A nanobody against a gp6-like head-tail connector protein

The site on this target, the phage gp6-like head-tail connector protein from Ligilactobacillus, offered no charged side chain for a salt bridge. It consisted of aromatic and aliphatic groups, mostly on helices, mixed with glycines and neutral polar residues. A binder had to cover the greasy parts closely without burying the polar ones away from hydrogen-bond partners.

Target sequence: MEKDDFINSMLTYLHLDDDPETMQELTAIVDGSIATIINGINQSLTYDDLKADNQFIMALRTLVTQTYYDRELANGYSFGFLSYVAPLQAKYSEVGNDDETDS

Starting nanobody (VHH): QVQLVESGGGLVQAGGSLRLSCAASGSISDNDVVGWYRQAPGKQRELVAAILSRDTIEYADSVKGRFTLSRDNAKNTVYLQMNSLKPEDTAVYYCNVFRNTSYWGQGTQVTVSS

In silico complex, binder last:
């Protein structure tokens, strides 16, 4: 799913209007959520590497939804989000792991 | 860096119990999500139980009432008590700590025979 199509799908899923302020806020949440997921599975990946993976799209929808209702994630990551991320971590953890930045 | 070592797996008859341990060789903070995952042959890895932020514990529907997750902060160890085991619980069980990135153990095999 292209990123713009994903953002528009979130308007429907969250029952939001498409006014400019809402779109700015939603886009910021989506961008932050993409970075969070990629950092948690494999920092060498990009959105384009993952956009065809339905498990990635579901993880992203779950995190965006949680962040929309709890901007500071005061309760941390949800069980649902972690459930979608688990297969991604197993699938992508081998790609690019040889070049870890902290080592 | 966090290294995780799982233990306590083995062969058990249906209806039996096992206790899995995950020893961490590094600090686990209250903001880390600690959990147990499992993967059966030919299936995707699935989340079984997790200690979420704020010490909330949640379980997959398939294990609720049978599995209990606990933590011993003094020993830097997380436990998964598995009761009333079924053949469907047969899998490699992995410990995971999720922070900025994931830290995985090597896994421990649990085999439940009928």
């Amino acid at each position: 799913m292209e990123k713009d199509d994903f953002i528009n799908s979130m308007l429907t899923y969250l029952h939001l209007d498409d006014d400019p302020e809402t779109m700015q806020e939603l886009t910021a949440i989506v961008d932050g959520s993409i970075a969070t997921i990629i950092n948690g599975i494999n920092q060498s990946l990009t959105y384009d590497d993952l956009k065809a993976d339905n498990q990635f799209i579901m993880a992203l929808r779950t995190l965006v939804t949680q962040t929309y209702y709890d901007r500071e994630l005061a309760n941390g990551y949800s069980f649902g989000f972690l459930s979608y991320v688990a297969p991604l971590q197993a699938k992508y953890s081998e790609v690019g792991n040889d070049d870890e930045t902290d080592s | 860096q966090v290294q995780l070592v799982e233990s306590g797996g083995g062969l058990v008859q249906a209806g039996g119990s096992l206790r899995l341990s995950c020893a961490a060789s590094g600090s686990i903070s209250d903001n880390d999500v600690v959990g147990w995952y499992r993967q059966a042959p030919g299936k995707q890895r699935e989340l079984v139980a997790a200690i979420l932020s704020r010490d909330t514990i949640e379980y997959a529907d398939s294990v609720k009432g049978r599995f209990t997750l606990s933590r011993d902060n003094a020993k830097n160890t997380v436990y998964l008590q598995m009761n009333s085991l079924k053949p469907e619980d047969t899998a490699v069980y992995y410990c995971n700590v999720f922070r900025n990135t994931s830290y995985w153990g090597q896994g421990t095999q649990v085999t439940v025979s009928s």

All structures and binding effects described here were computed, and none was measured. Residues are numbered sequentially along each chain, not by an antibody scheme. A script chose the swaps, all in the binder, and each variant was compared with its parent, the best design up to that point.

In the starting model, the binder's framework supplied much of the interface. Its L47 lay against target F79, L82 and S83, its Y37 against A86, its R45 against A90 and its W104 against Q89. Binder Q44 touched target P87 and hydrogen-bonded to Q55.

Variant 1. The first swap was A50S in CDR2, where the alanine's methyl group rested on target F79. The serine was predicted to be deleterious, and the starting design remained the parent. The variant could not be placed reliably on the target, so its contacts were unknown. A hydroxyl beside a phenyl ring may have lost water without finding a partner to replace it.

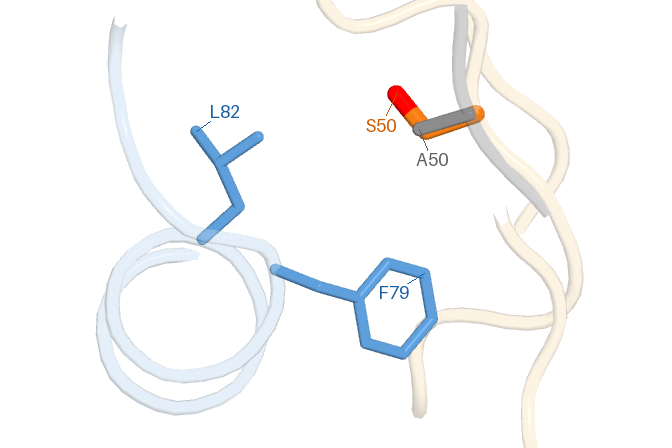
A50S beside target F79 and L82, with the old side chain in gray, the new one in orange and target residues in blue. Each close-up shows one of several predicted models, with close polar atoms joined by dashes; the text counts only contacts that most of the models share.

Variant 2. E58M replaced a CDR2 glutamate that also leaned on target F79. Predicted affinity decreased, and the swap was dropped. Methionine often suits an aromatic neighbour, but no trustworthy model of the complex emerged to show why it failed to help here. Glutamate may have offered a useful compromise, with methylenes against the ring and a charged tip in water.

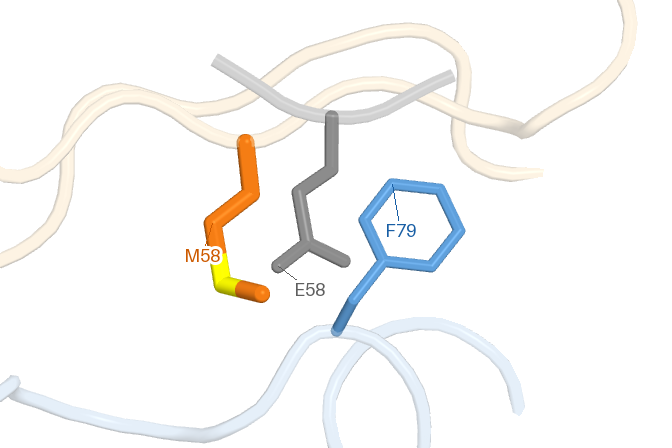
E58M shown with target F79.

Variant 3. In CDR3, S102L changed a serine that hydrogen-bonded to target Q89. This variant came out behind in the prediction and was set aside. Its binding geometry was uncertain, but leucine cannot make that side-chain bond, and its extra bulk may have been hard to accommodate.

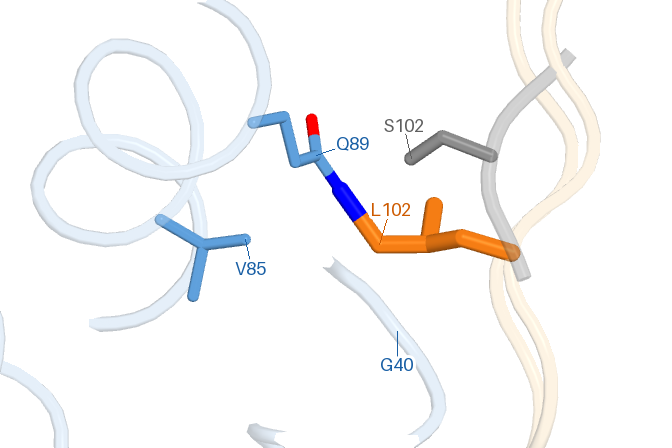
S102L with target G40, V85 and Q89.

Variant 4. V33I added a carbon to the CDR1 valine that sat against target L82. The result was a poorer predicted binder, so valine stayed. With no dependable arrangement of the two chains to inspect, one can only suggest that the space next to the target leucine was too tight for a longer branch.

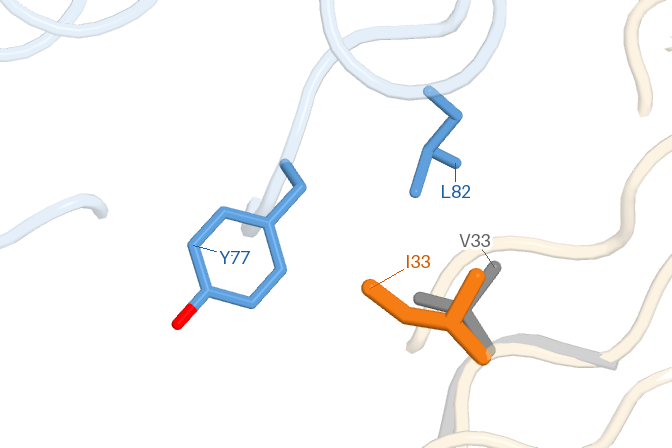
V33I near target Y77 and L82, with the variant laid onto the earlier design's pose.

Variant 5. Binder F98, in CDR3, reached across target G40, Y77 and L82, and F98I exchanged its ring for a branched aliphatic group. The variant was expected to be a weaker binder and was not kept. Its position on the target was unresolved. Isoleucine is hydrophobic but shorter than phenylalanine and not flat, so it probably could not cover the same surface.

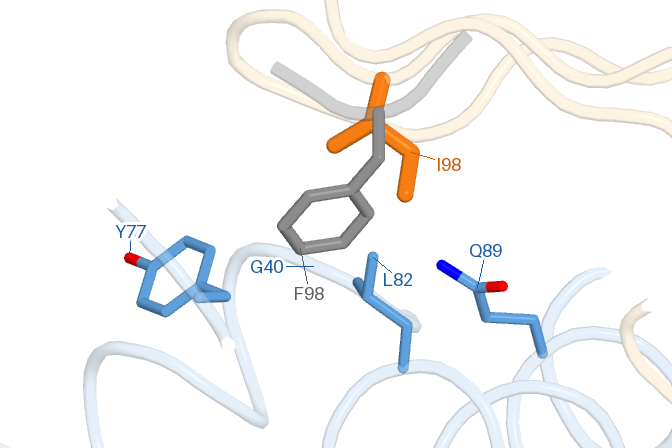
F98I among target G40, Y77, L82 and Q89.

Variant 6. R54S shortened a CDR2 arginine that only grazed target A74. The swap was predicted to be neutral, and the parent was unchanged. The modelled complex was unreliable, but losing a long, charged side chain at no apparent cost suggested that this arginine contributed little.

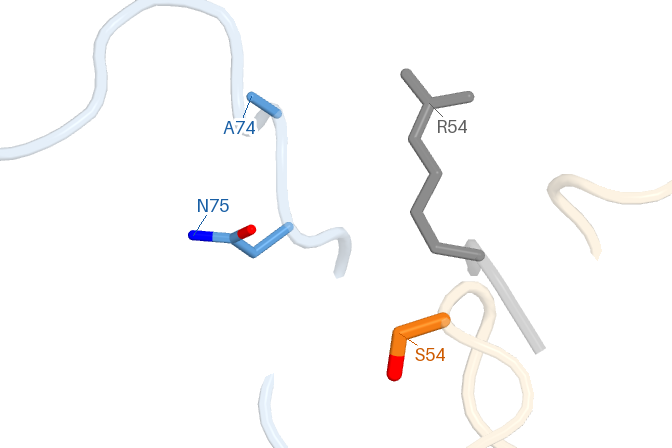
R54S next to target A74 and N75.

Variant 7. R54M and F98L were made together, altering the arginine at the edge of target A74 and the ring that lay on G40, Y77 and L82. The pair came out behind in the prediction, and neither was retained. No convincing binding mode was found, and the two effects could not be separated. Variants 5 and 6 made loss of the ring the likelier cause, although methionine at 54 was never tested alone.

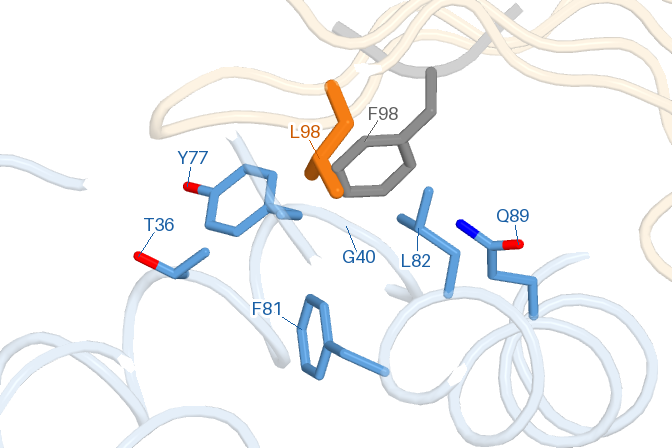
F98L, one of this variant's two swaps, with target T36, G40, Y77, F81, L82 and Q89.

Variant 8. S102E put a carboxylate in place of the CDR3 hydroxyl that bonded to target Q89. It was predicted to be deleterious, and serine remained. The new contacts could not be established. Glutamate can accept a hydrogen bond from glutamine, but it is longer than serine and costly to bury. Taken with S102L, this suggested that the position needed a small side chain as well as, perhaps, a polar one.

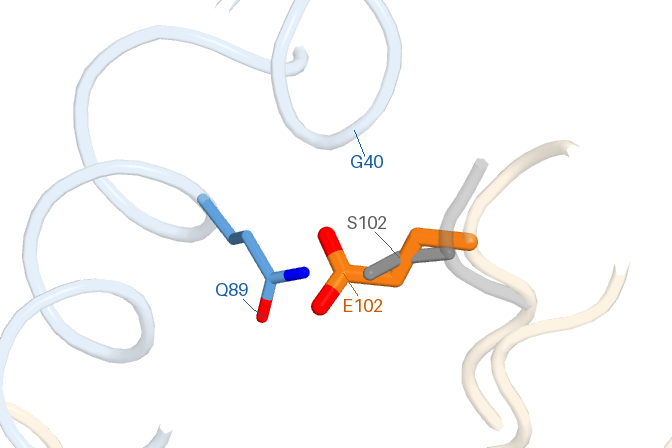
S102E near target G40 and Q89, with the variant laid onto the earlier design's pose.

Variant 9. N100L replaced a CDR3 asparagine that brushed target N39 and G40. Predicted affinity fell, and the swap was discarded. The variant had no well-defined place on the target. Leucine may have been a poor match for this polar rim, or the loop may have held its shape better with a polar residue there.

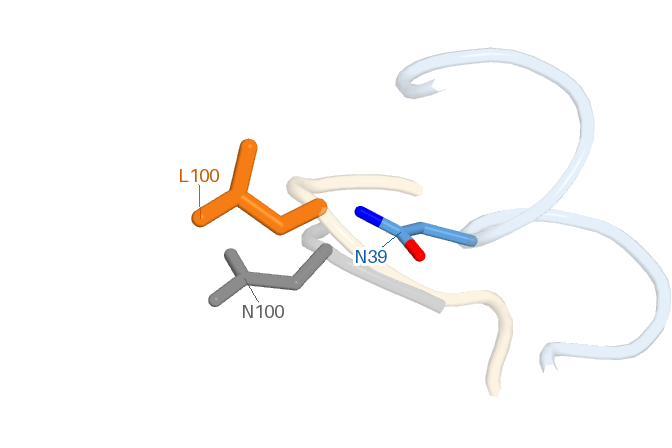
N100L beside target N39.

Variant 10. S53F placed a ring in CDR2, where serine had made only glancing contact with target N75 and G76. Predicted affinity was about the same, so the starting design was still the parent. The phenylalanine did settle against target A74, N75 and G76. That loop presents mainly backbone and small or polar groups, which perhaps gave the ring too little hydrophobic surface for the added contact to matter.

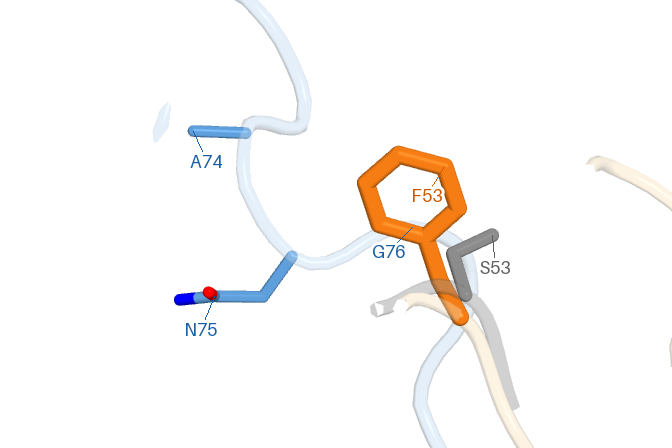
S53F with target A74, N75 and G76.

Variant 11. F98W enlarged the CDR3 ring that touched target G40, Y77 and L82. This variant came out far ahead in the prediction and became the parent. The indole kept G40 and L82, no longer rested on Y77, and extended to target T36, F81 and V85. Binder T101 also came to lie against target Q43. Glycine leaves room on a helix surface for a flat ring, and tryptophan was probably broad enough to bridge from there to the hydrophobic side chains of the neighbouring helix.

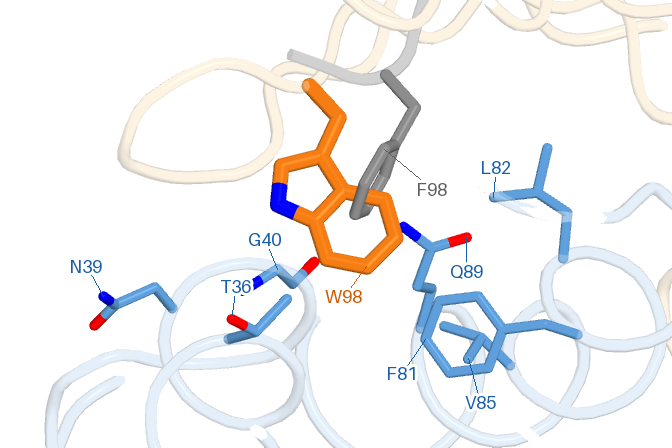
F98W among target T36, N39, G40, F81, L82, V85 and Q89.

Variant 12. L52F and N96A were combined, changing a CDR2 leucine that touched target L82 and a CDR3 asparagine that just reached Q89. The variant was expected to be a weaker binder, and both swaps were dropped. F52 spread over target Y77, S78, F79 and L82, while A96 made no lasting contact. Binder R45 gained target A86 and binder W98 gained Y77, but the V33–Y77, W98–T36 and T101–Q43 contacts (binder residue first) disappeared. Either swap might have shifted CDR3 away from its earlier seat, offsetting the extra packing in CDR2.

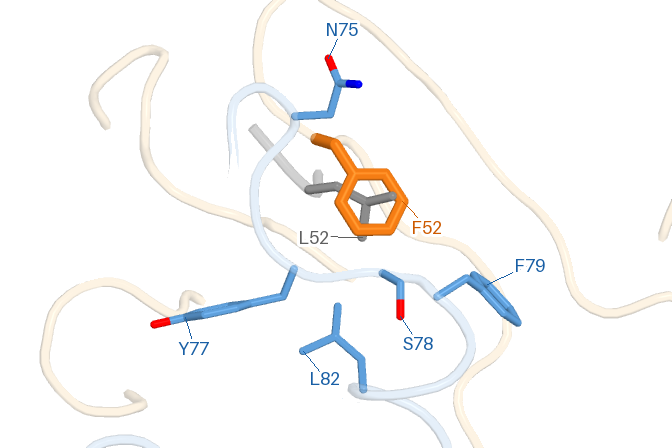
L52F, one of this variant's two swaps, with target N75, Y77, S78, F79 and L82.

Variant 13. N100R and T101V altered adjacent CDR3 residues. The asparagine had skimmed target N39, G40 and Q43, and the threonine had rested on Q43. Predicted affinity increased, and this variant took over as parent. R100 remained in only light contact with the same residues, and V101 still lay on Q43, so the contacts did not explain the gain. Valine may have suited the glutamine's methylenes while arginine kept the rim hydrated, but neither swap was tested separately.

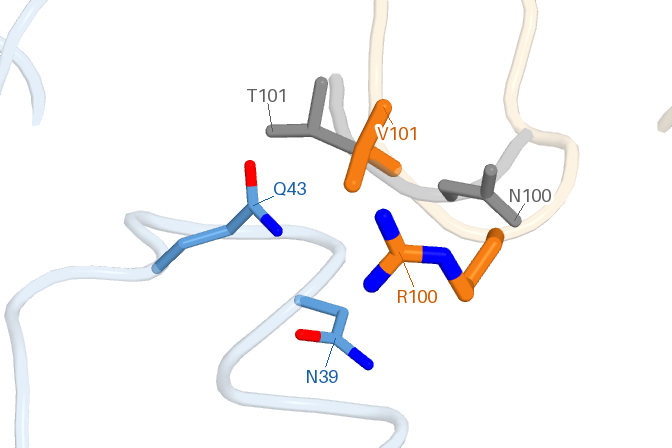
T101V and N100R beside target N39 and Q43.

Variant 14. W98Y and R100L changed the indole covering target T36, G40, F81, L82 and V85, along with the arginine at the fringe of N39, G40 and Q43. The result was a much poorer predicted binder, and the parent was kept. No credible complex was obtained. Both swaps could have contributed, since tyrosine offers less ring surface than tryptophan and leucine at 100 had already been unfavourable in variant 9.

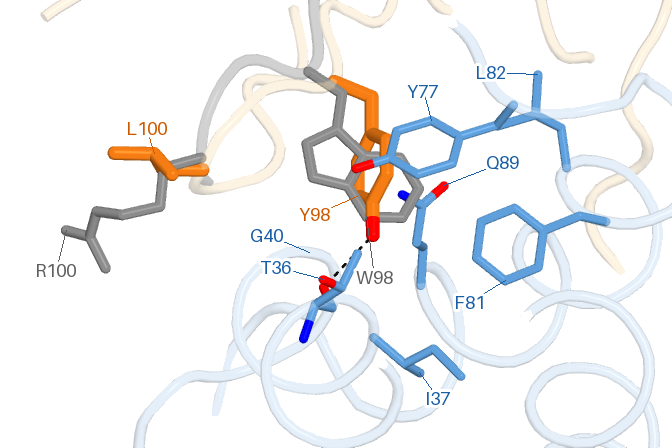
W98Y and R100L with target T36, I37, G40, Y77, F81, L82 and Q89.

Variant 15. Y103N replaced a CDR3 tyrosine that had no persistent contact with the target. It was predicted to be strongly deleterious and was not carried forward. N103 stayed clear of the target too, but the loop's other contacts changed. Binder W98 lost target T36 and gained Q89, binder V101 left Q43, and binder S102 left G40. Binder R99 now touched target T36 and hydrogen-bonded to Y77. The tyrosine had probably supported the shape of CDR3 from within the nanobody.

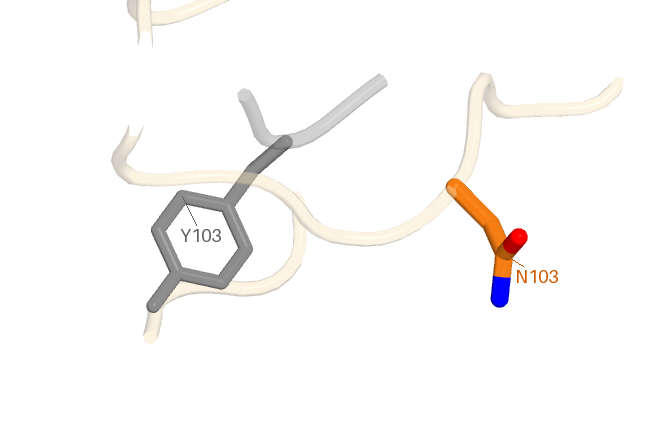
Y103N, with the old binder laid onto the new pose and no target residue close enough to be drawn.

Variant 16. V33T exchanged a methyl for a hydroxyl on the CDR1 valine, which in this parent touched target Y77 and L82. The swap was predicted to be beneficial and was kept. T33 retained L82 but not Y77, and no hydrogen bond from it to the target appeared, so the contacts left the gain unexplained. Threonine keeps valine's size and branching, which fitted the idea from V33I that space was limited, and its polarity may have suited a partly exposed position.

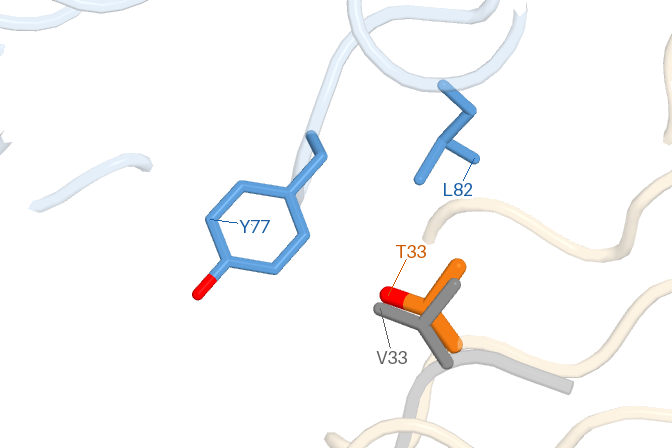
V33T near target Y77 and L82.

Variant 16 was the best design overall, carrying V33T, F98W, N100R and T101V. It was expected to be a much stronger binder than the starting nanobody, although confidence in its modelled interface was only moderate.

Final sequence: QVQLVESGGGLVQAGGSLRLSCAASGSISDNDTVGWYRQAPGKQRELVAAILSRDTIEYADSVKGRFTLSRDNAKNTVYLQMNSLKPEDTAVYYCNVWRRVSYWGQGTQVTVSS

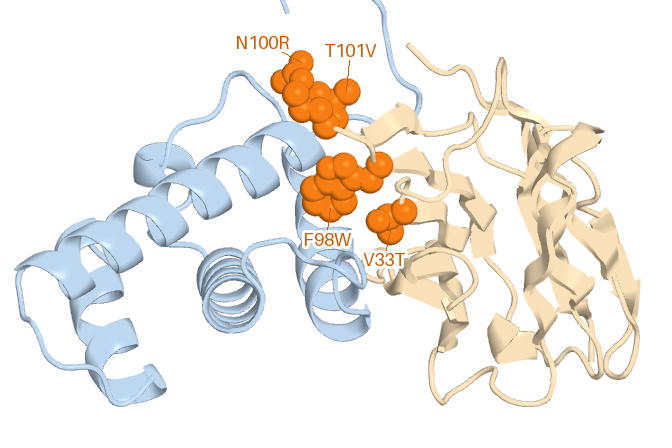
The whole final complex, with the target in pale blue, the binder in pale orange and side chains that differ from the start as orange spheres.

For this target, the predictions favored a broad aromatic side chain at binder position 98 above all. In the final model, tryptophan there covered target T36, G40, Y77, F81, L82 and V85. Around it they favored a small serine at 102, hydrogen-bonded to target Q89 and the backbone of G40, and a compact threonine at 33 against L82. Arginine at 100 and valine at 101, the latter on target N39 and Q43, were favored as a pair.

Target F79 was enclosed by binder L47, A50, L52 and E58, and no variant that altered this group was predicted to bind better. The framework contacts from binder Y37, Q44, R45 and W104 were present at both start and finish but were never varied. Positions 53 and 54 tolerated the single swaps tried, with no predicted gain.

The predictions argued against smaller side chains at 98, larger ones at 33 or 102, leucine at 100, serine at 50 and methionine at 58. They also favored keeping tyrosine at 103, which seemed to hold CDR3 in position without itself resting on the target.